User: Which surface does this nanobody cover on its target, a DUF2508 domain-containing protein from Bacillaceae?

Target: MFFRRKNWLRNEFDQELIQQLEHLKRNWLDQQSLLERSLDPSEDAIVQTKLAEAKYFYLFKEAKKRKVKIKRP

Starting nanobody: QLQLVESGGGLVQAGGSMRLSCAASGFSLIDIMGWHRQAPGKQRELVAKIFGTYTEYDDSVKGRFTISRDNTKNTVYLQMNSLKVEDTAVYYCAAEGLRSLEFYDYWGQGTQVTVSS

A model of the two together, with the target as the first chain:
């Protein structure tokens, strides 16, 4: 029976966080691409693109801070 | 292929203005771009970052420095106004992000900015 450790759980959490970052990045790229191809983008499309941008940027900053703490001896 | 090349540094009198440029070949709007600086005997510190419509500035440069980005030219700028002797440093262009599930940081070679009194 494998004994669950804090390090194992943190590694699984880090993998989920990085996967979420990748998802947010792709979502932002999709929103940006749609906005760039629009001749007359709606205010909603502009807001949604900015929201996707903020989600990625915020989570990226938090994930990078957690990576630094994880590597501390 | 990925390359950051700073230009525009030099000697300027206190109170003056200067614009730094960073040619960011191979980078795009997905990359978080920024300027850092390192004064003699000090640690490298963040000056400004830009991602999409979001910018961040170190408190010591707010109101004096402006970061901007021209994605059509793959170029990032730092407009520096009301320069002080304490702004003297090597200024580095940097790019960061996530690629292939790994964080990355790229750095330019730096450009010297010297502010004389």
């Amino acid at each position: 029976m494998f004994f669950r450790r804090k390090n194992w759980l943190r590694n699984e959490f880090d993998q989920e966080l990085i996967q979420q970052l990748e998802h947010l990045k792709r979502n932002w790229l999709d929103q940006q691409s749609l906005l760039e191809r629009s001749l007359d983008p709606s205010e909603d499309a502009i807001v949604q693109t900015k929201l996707a941008e903020a989600k990625y940027f915020y989570l990226f900053k938090e994930a990078k801070k957690r990576k630094v703490k994880i590597k501390r001896p | 292929q990925l390359q950051l090349v700073e230009s525009g540094g030099g000697l300027v009198q206190a109170g003056g203005s200067m614009r730094l440029s960073c040619a960011a070949s191979g980078f795009s709007l997905i990359d978080i771009m920024g300027w850092h600086r390192q004064a003699p005997g000090k640690q490298r510190e963040l000056v400004a970052k830009i991602f999409g419509t979001y910018t961040e500035y170190d408190d010591s440069v707010k109101g004096r420095f402006t970061i901007s980005r021209d994605n059509t030219k793959n170029t990032v700028y730092l407009q520096m106004n009301s320069l002080k002797v304490e702004d003297t440093a090597v200024y580095y262009c940097a790019a960061e992000g996530l690629r292939s599930l790994e964080f990355y940081d790229y750095w330019g070679q730096g450009t010297q900015v010297t502010v004389s009194s």

Reply: It covers a helical face where the target's hydrophobic Ile18, Leu21, Trp28, Phe57 and Phe60 lie among charged residues such as Lys25, Glu53, Lys61 and Lys64. All structures and effects on binding here are computed, not measured. Numbering is sequential along each chain, with no antibody scheme. Each design is compared with the parent, the best so far.

User: Explain what tyrosine in place of Glu96, with isoleucine in place of Leu98, does to the nanobody's binding.

Reply: Predicted binding is about unchanged, so the parent stays. In CDR3, position 96 loses its salt bridge to target Lys64, while Ile98 trades target Ile18 for Phe60. New bonds from binder Asp31 to target Lys25 and Tyr56 may compensate.

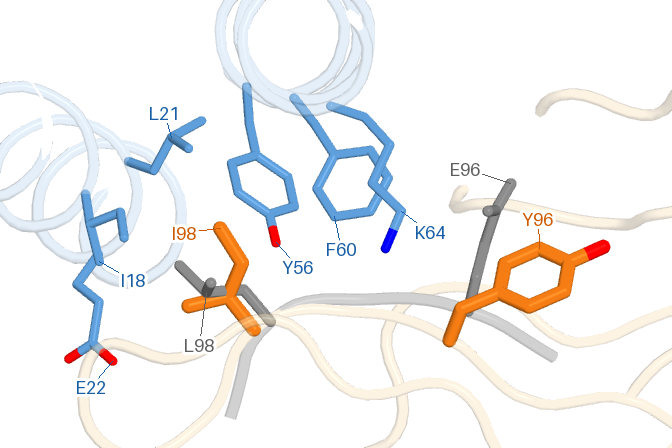
Tyrosine in place of Glu96 and isoleucine in place of Leu98, with old side chains gray, new ones orange and target residues, including Phe60 and Lys64, blue. Here and below, any dashes link polar atoms that lie close in one sampled model; the text goes by what most predictions agree on, which may be fewer bonds.

User: How would binding shift if the binder took on tryptophan in place of Glu56?

Reply: It is not expected to shift. This CDR2 glutamate rests on target Phe57 and pairs with Lys61, whereas tryptophan finds no lasting partner, which suggests those contacts are dispensable.

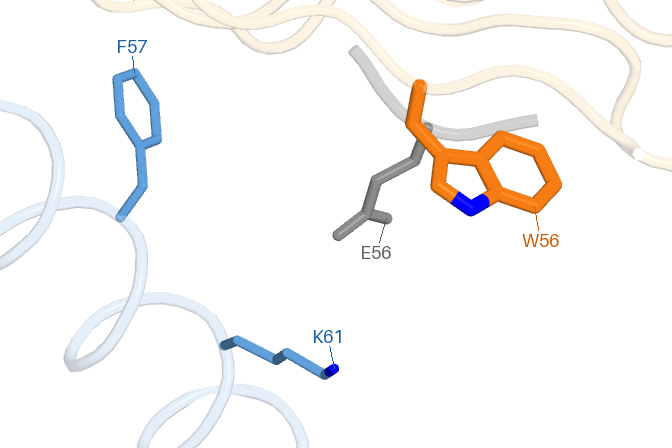
Tryptophan in place of Glu56, with target Phe57 and Lys61.

User: How does lysine in place of Thr53 stack up against the parent?

Reply: Behind it in predicted binding. Thr53, in CDR2, hydrogen-bonds to target Glu53 through both backbone and side chain. The lysine design cannot be placed reliably, so the cause is uncertain, but a long side chain may fit poorly despite its complementary charge.

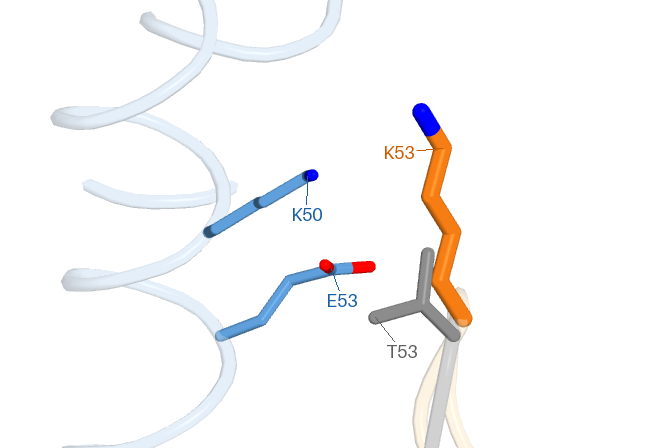
Lysine in place of Thr53, with target Lys50 and Glu53.

User: In the model, does methionine in place of the binder's Leu29 tighten or loosen the complex?

Reply: Neither; the modelled complex is about as tight. Methionine, similarly hydrophobic, lies against target Trp28 and Gln32 just as this CDR1 leucine does.

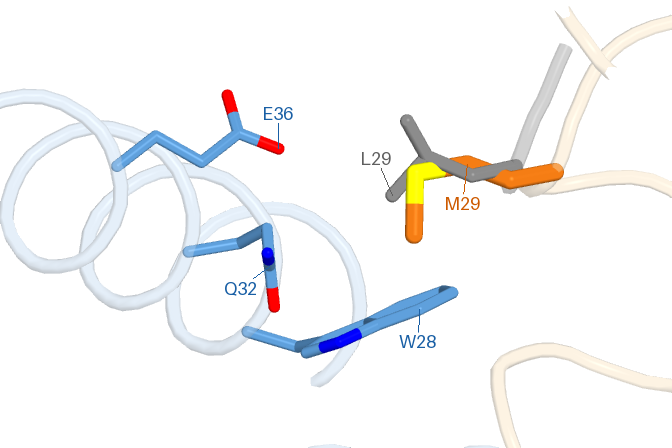
Methionine in place of binder Leu29, with target Trp28 and Gln32.

User: Does aspartate in place of both Ile30 and Phe103 tend to improve or spoil binding?

Reply: It seems to do neither in the predictions, though the binder shifts position. In CDR3, Asp103 abandons phenylalanine's broad contact with the target, including Leu21, Phe60 and Ala63. In CDR1, Asp30 leaves target Trp28 and Leu29 but forms a salt bridge to Lys25 and a backbone hydrogen bond to Tyr56, possibly offsetting the loss.

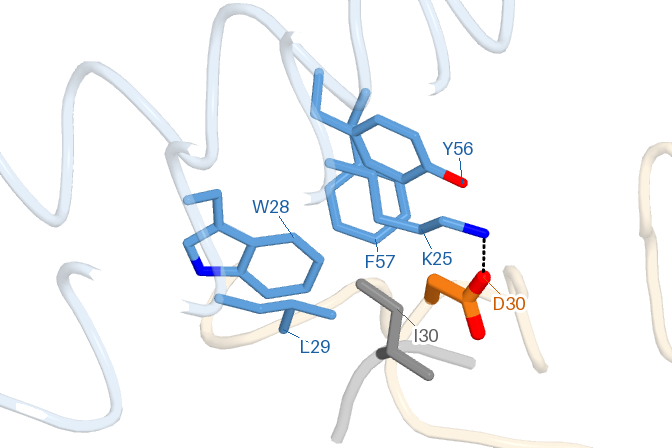
Aspartate in place of Ile30, with target Lys25, Trp28 and Tyr56.

User: Is isoleucine in place of Leu98, on its own, predicted to strengthen or weaken binding?

Reply: Neither; predicted binding stays about the same. Isoleucine exchanges target Glu22 for Tyr56 while keeping Ile18, Leu21 and the backbone hydrogen bond to Lys25. This patch apparently accepts either hydrophobic shape.

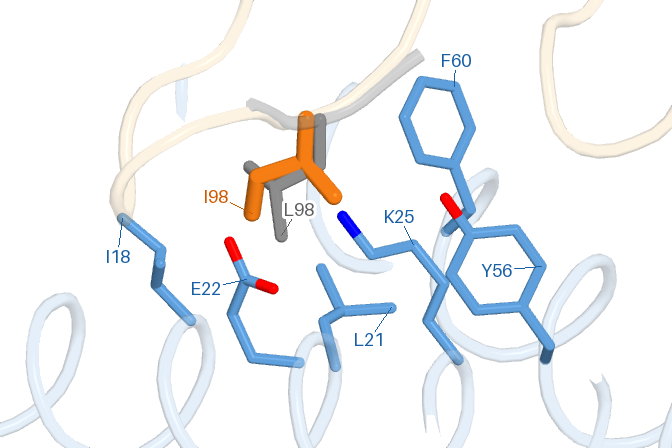
Isoleucine in place of Leu98, with target Ile18, Leu21 and Tyr56.

User: What do asparagine in place of Thr53 and glutamine in place of Tyr54 do together?

Reply: They leave predicted binding much as it is. Asn53 preserves threonine's hydrogen bonds to target Glu53. Gln54 gives up the ring's packing against target Glu53, Ala54 and Phe57 for a hydrogen bond to Glu53, perhaps an even exchange.

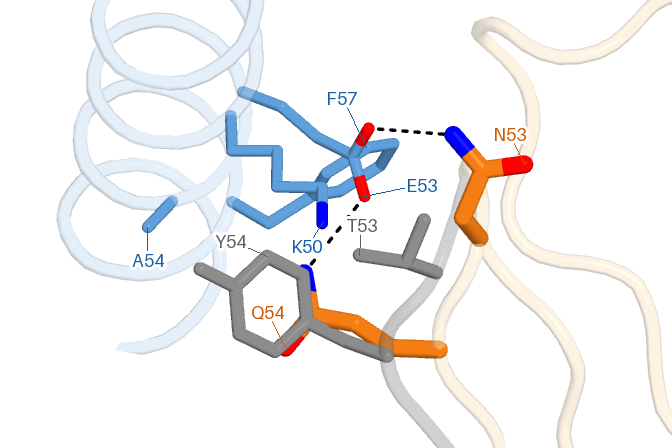
Asparagine in place of Thr53 and glutamine in place of Tyr54, with target Glu53 and Phe57.

User: How would binding shift with glutamine in place of Arg99?

Reply: It would probably not shift, by the model's account. This CDR3 arginine only grazes target Lys25, and glutamine holds no contact. Elsewhere, binder Asp31 engages target Lys25 and Tyr56, while some packing on target Leu29 and Phe60 disappears.

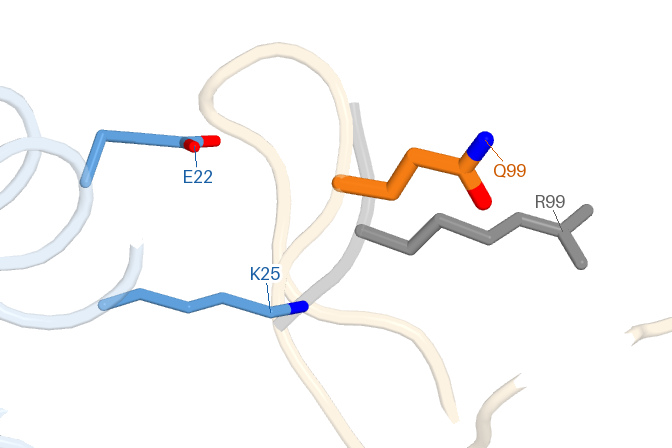
Glutamine in place of Arg99, with target Glu22 and Lys25.

User: How does isoleucine in place of both Thr53 and Glu96 compare with the parent?

Reply: Far behind it in predicted binding, with no trustworthy bound arrangement. Isoleucine's side chain can supply neither the hydrogen bond to target Glu53 nor the salt bridge to Lys64. That may explain the drop, but the blame cannot be divided between the swaps.

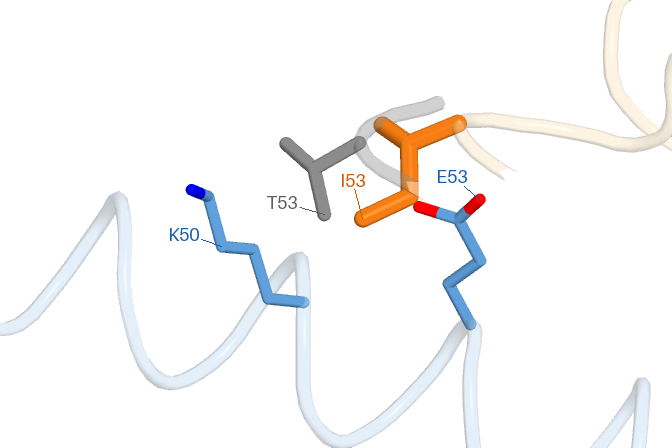
Isoleucine in place of Thr53, with target Lys50 and Glu53.

User: Do phenylalanine in place of Leu98 and tryptophan in place of Arg99 tighten or loosen the complex?

Reply: They tighten the modelled complex, and this design becomes the parent. Phe98 keeps leucine's contacts with target Ile18, Leu21, Glu22 and Lys25 and also reaches Phe60. Trp99, like arginine, only brushes target Lys25. Since the swaps arrive together, neither can yet take the credit.

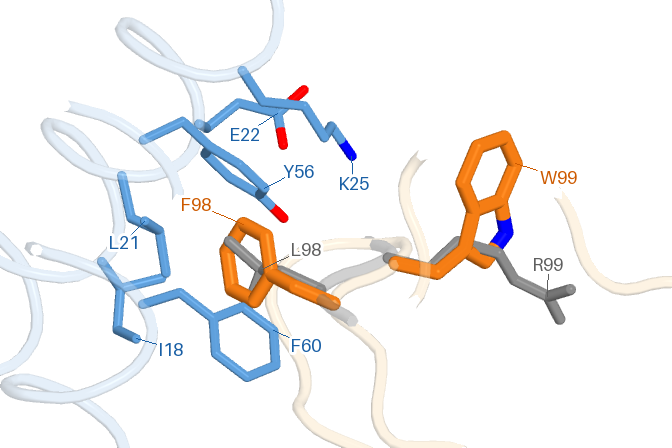
Phenylalanine in place of Leu98 and tryptophan in place of Arg99, with target Leu21, Lys25 and Phe60.

User: Does asparagine in place of Tyr54 tend to improve or spoil binding?

Reply: It improves predicted binding and is carried forward. In the parent, tyrosine lies against target Glu53 and Ala54 and bonds to the backbone of Lys50. Asparagine instead hydrogen-bonds to Glu53. The earlier glutamine does too, without a gain, so shorter reach or the different surrounding sequence may matter. Meanwhile, CDR1 loses its packing on target Trp28, and binder Asp31 bonds to target Lys25 and Tyr56.

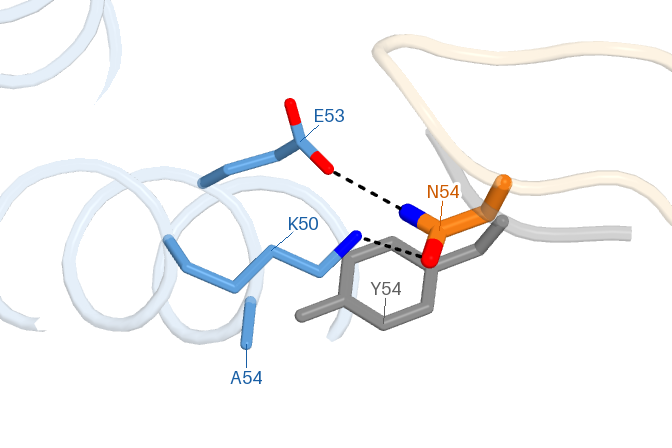
Asparagine in place of Tyr54, with target Lys50, Glu53 and Ala54.

User: Is leucine back in place of Phe98 predicted to strengthen or weaken binding?

Reply: Neither; predicted binding holds, and Phe98 stays. Leucine loses only the contact with target Phe60. This hints that Trp99 contributes to the earlier gain, although its contacts do not show how.

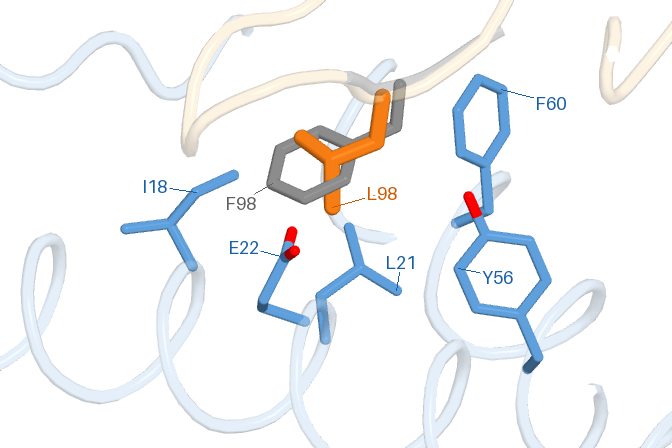
Leucine in place of Phe98, with target Ile18, Leu21 and Phe60.

User: Explain what valine in place of Gly97 and tyrosine in place of Asp105 do to binding.

Reply: They leave computed binding about the same. Gly97 skims target Phe60 and Asp105 forms a salt bridge with Lys64, while neither new CDR3 residue settles against the target. That bridge appears expendable in this design.

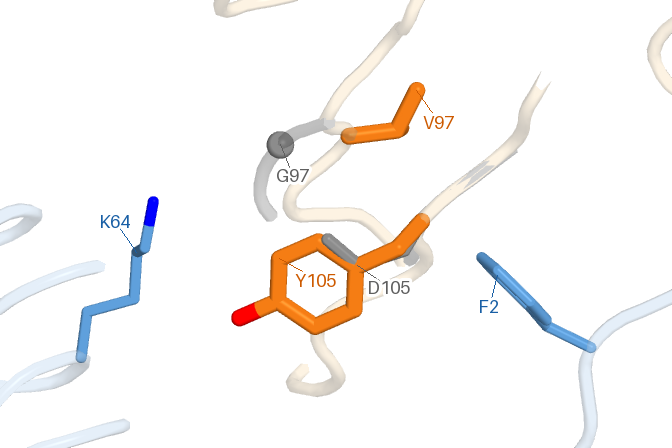
Valine in place of Gly97 and tyrosine in place of Asp105, with target Phe2 and Lys64 and the old binder overlaid on the new pose.

User: How would binding shift with phenylalanine in place of the binder's Leu29?

Reply: It is expected to strengthen, making this design the parent. The leucine by now touches only the target's Leu29, whereas phenylalanine also covers target Lys25 and Trp28. A broad ring plausibly suits this surface of aromatic and aliphatic carbons, which includes the lysine's stem.

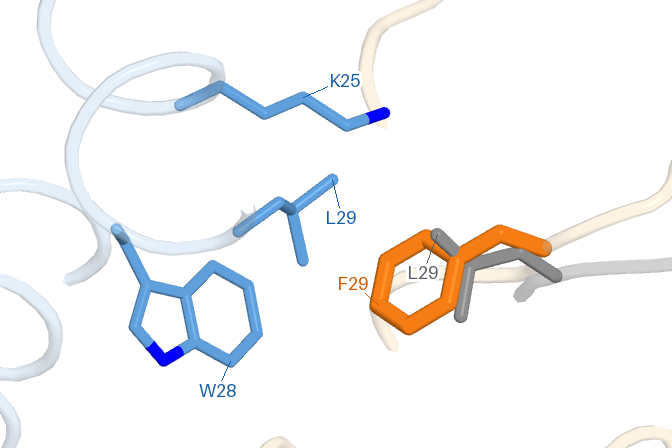
Phenylalanine in place of binder Leu29, with target Lys25, Trp28 and Leu29.

User: How does valine in place of Phe29 stack up against the parent?

Reply: Behind it in predicted binding. Valine scarcely reaches target Lys25 and loses Trp28 and Leu29, probably because it is too short. New packing by binder Asp31 on target Phe57 and Phe60 does not make up the difference.

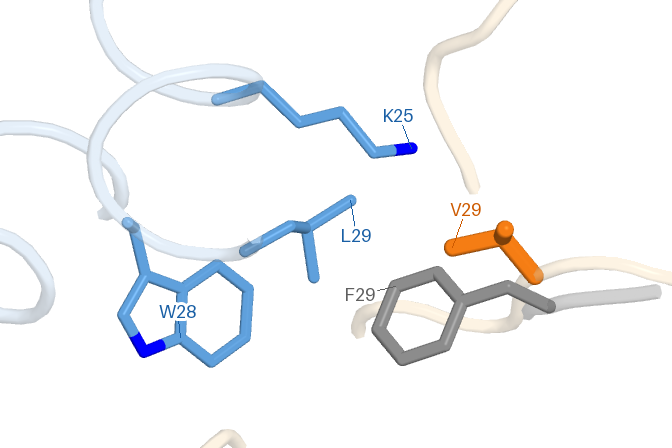
Valine in place of Phe29, with target Lys25, Trp28 and Leu29.

User: With Phe29 present, does leucine in place of Phe98 tighten or loosen the complex?

Reply: Neither, in the model, so the parent stands. Leucine lets go of target Ile18 and Phe60 but retains Leu21, Glu22 and the backbone bond to Lys25. Binder Phe103 picks up target Ile18, which may cushion the change.

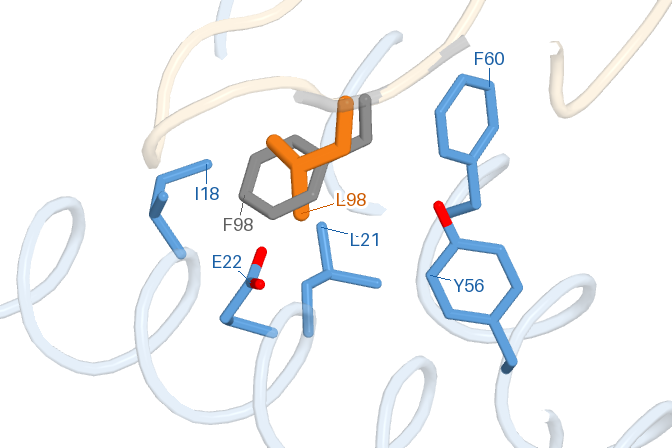
Leucine in place of Phe98, with target Ile18, Glu22 and Phe60.

User: Do leucine in place of Ile32 and tyrosine in place of Phe51 tend to improve or spoil binding?

Reply: They tend to spoil it in the predictions. Ile32, in CDR1, sits against target Phe57 and Phe60, while leucine keeps only a glancing touch on Phe60. Tyr51, in CDR2, retains target Phe57 and adds packing and a hydrogen bond with Lys61. The lost hydrophobic fit may outweigh that addition, but neither swap is assessed alone.

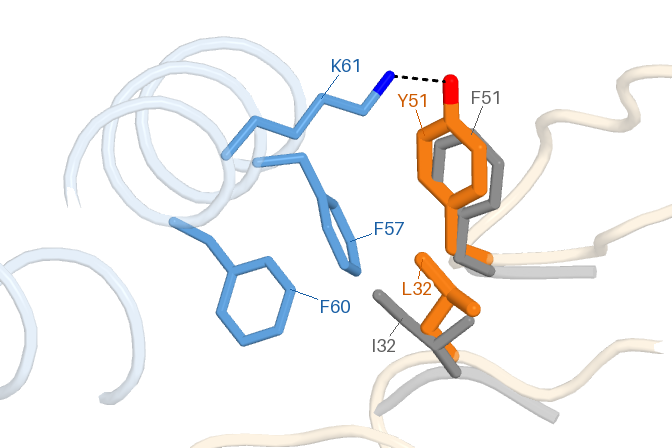
Leucine in place of Ile32 and tyrosine in place of Phe51, with target Phe57, Phe60 and Lys61.

User: Is serine in place of Phe29 predicted to strengthen or weaken binding?

Reply: It is predicted to weaken it. Serine hydrogen-bonds to target Lys25 but forfeits the ring's packing across Lys25, Trp28 and Leu29. As with valine, a small side chain seems to leave too much of this patch uncovered.

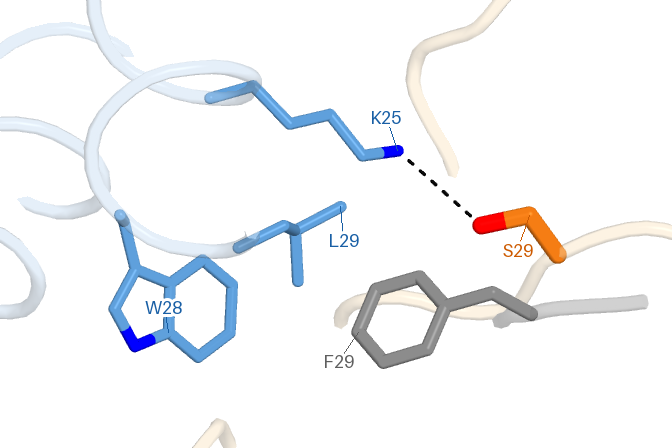
Serine in place of Phe29, with target Lys25, Trp28 and Leu29.

User: What does proline in place of Asp105 do to binding?

Reply: It impairs predicted binding. The salt bridge to target Lys64 goes, and proline makes no stable contact. The design carrying Tyr105 loses that bridge without penalty, so proline's restriction of the CDR3 backbone may be the cause.

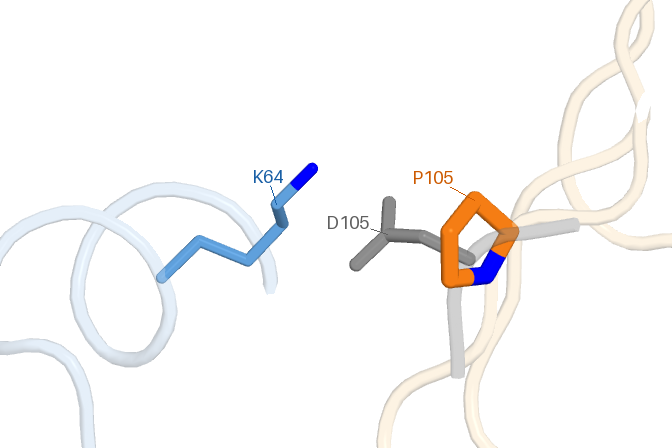
Proline in place of Asp105, with target Lys64.

User: Which design comes out best overall?

Reply: The best is this one: QLQLVESGGGLVQAGGSMRLSCAASGFSFIDIMGWHRQAPGKQRELVAKIFGTNTEYDDSVKGRFTISRDNTKNTVYLQMNSLKVEDTAVYYCAAEGFWSLEFYDYWGQGTQVTVSS

It carries phenylalanine in place of Leu29, asparagine in place of Tyr54, phenylalanine in place of Leu98 and tryptophan in place of Arg99. Its predicted binding is far better than the starting nanobody's, with moderate confidence in the modelled interface.

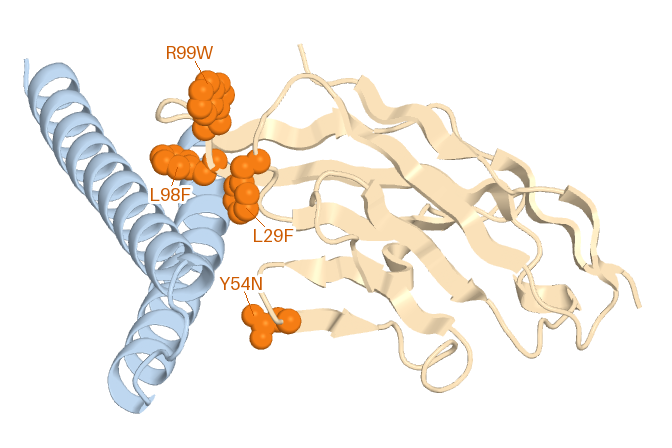
The whole final complex, with the target pale blue, the binder pale orange and side chains that differ from the start as orange spheres.

User: What does this target want from a binder?

Reply: The predictions favor hydrophobic coverage of the helical face, with polar partners for its charges. In CDR1, that means a large aromatic residue at 29 over target Lys25, Trp28 and Leu29, alongside Asp31 bonding to target Lys25 and Tyr56, and Ile32 against target Phe57 and Phe60. In CDR2, Phe51 covers target Phe57, and compact, neutral hydrogen-bonding residues at 53 and 54 suit target Glu53.

In CDR3, hydrophobic residues at 98, 101 and 103 cover the patch around target Ile18, Leu21 and Phe60, although one shifted design manages without Phe103. Leucine and phenylalanine serve about equally at 98, and Trp99 seems worth keeping despite its faint contact. The binder's Glu56, Glu96 and Asp105 pair with target Lys61 or Lys64, but each bridge is absent from some design that holds level.

The predictions argue against small residues at binder position 29, lysine at 53 and proline at 105. They also disfavor leucine at 32 combined with tyrosine at 51 and, most strongly, isoleucine at both 53 and 96.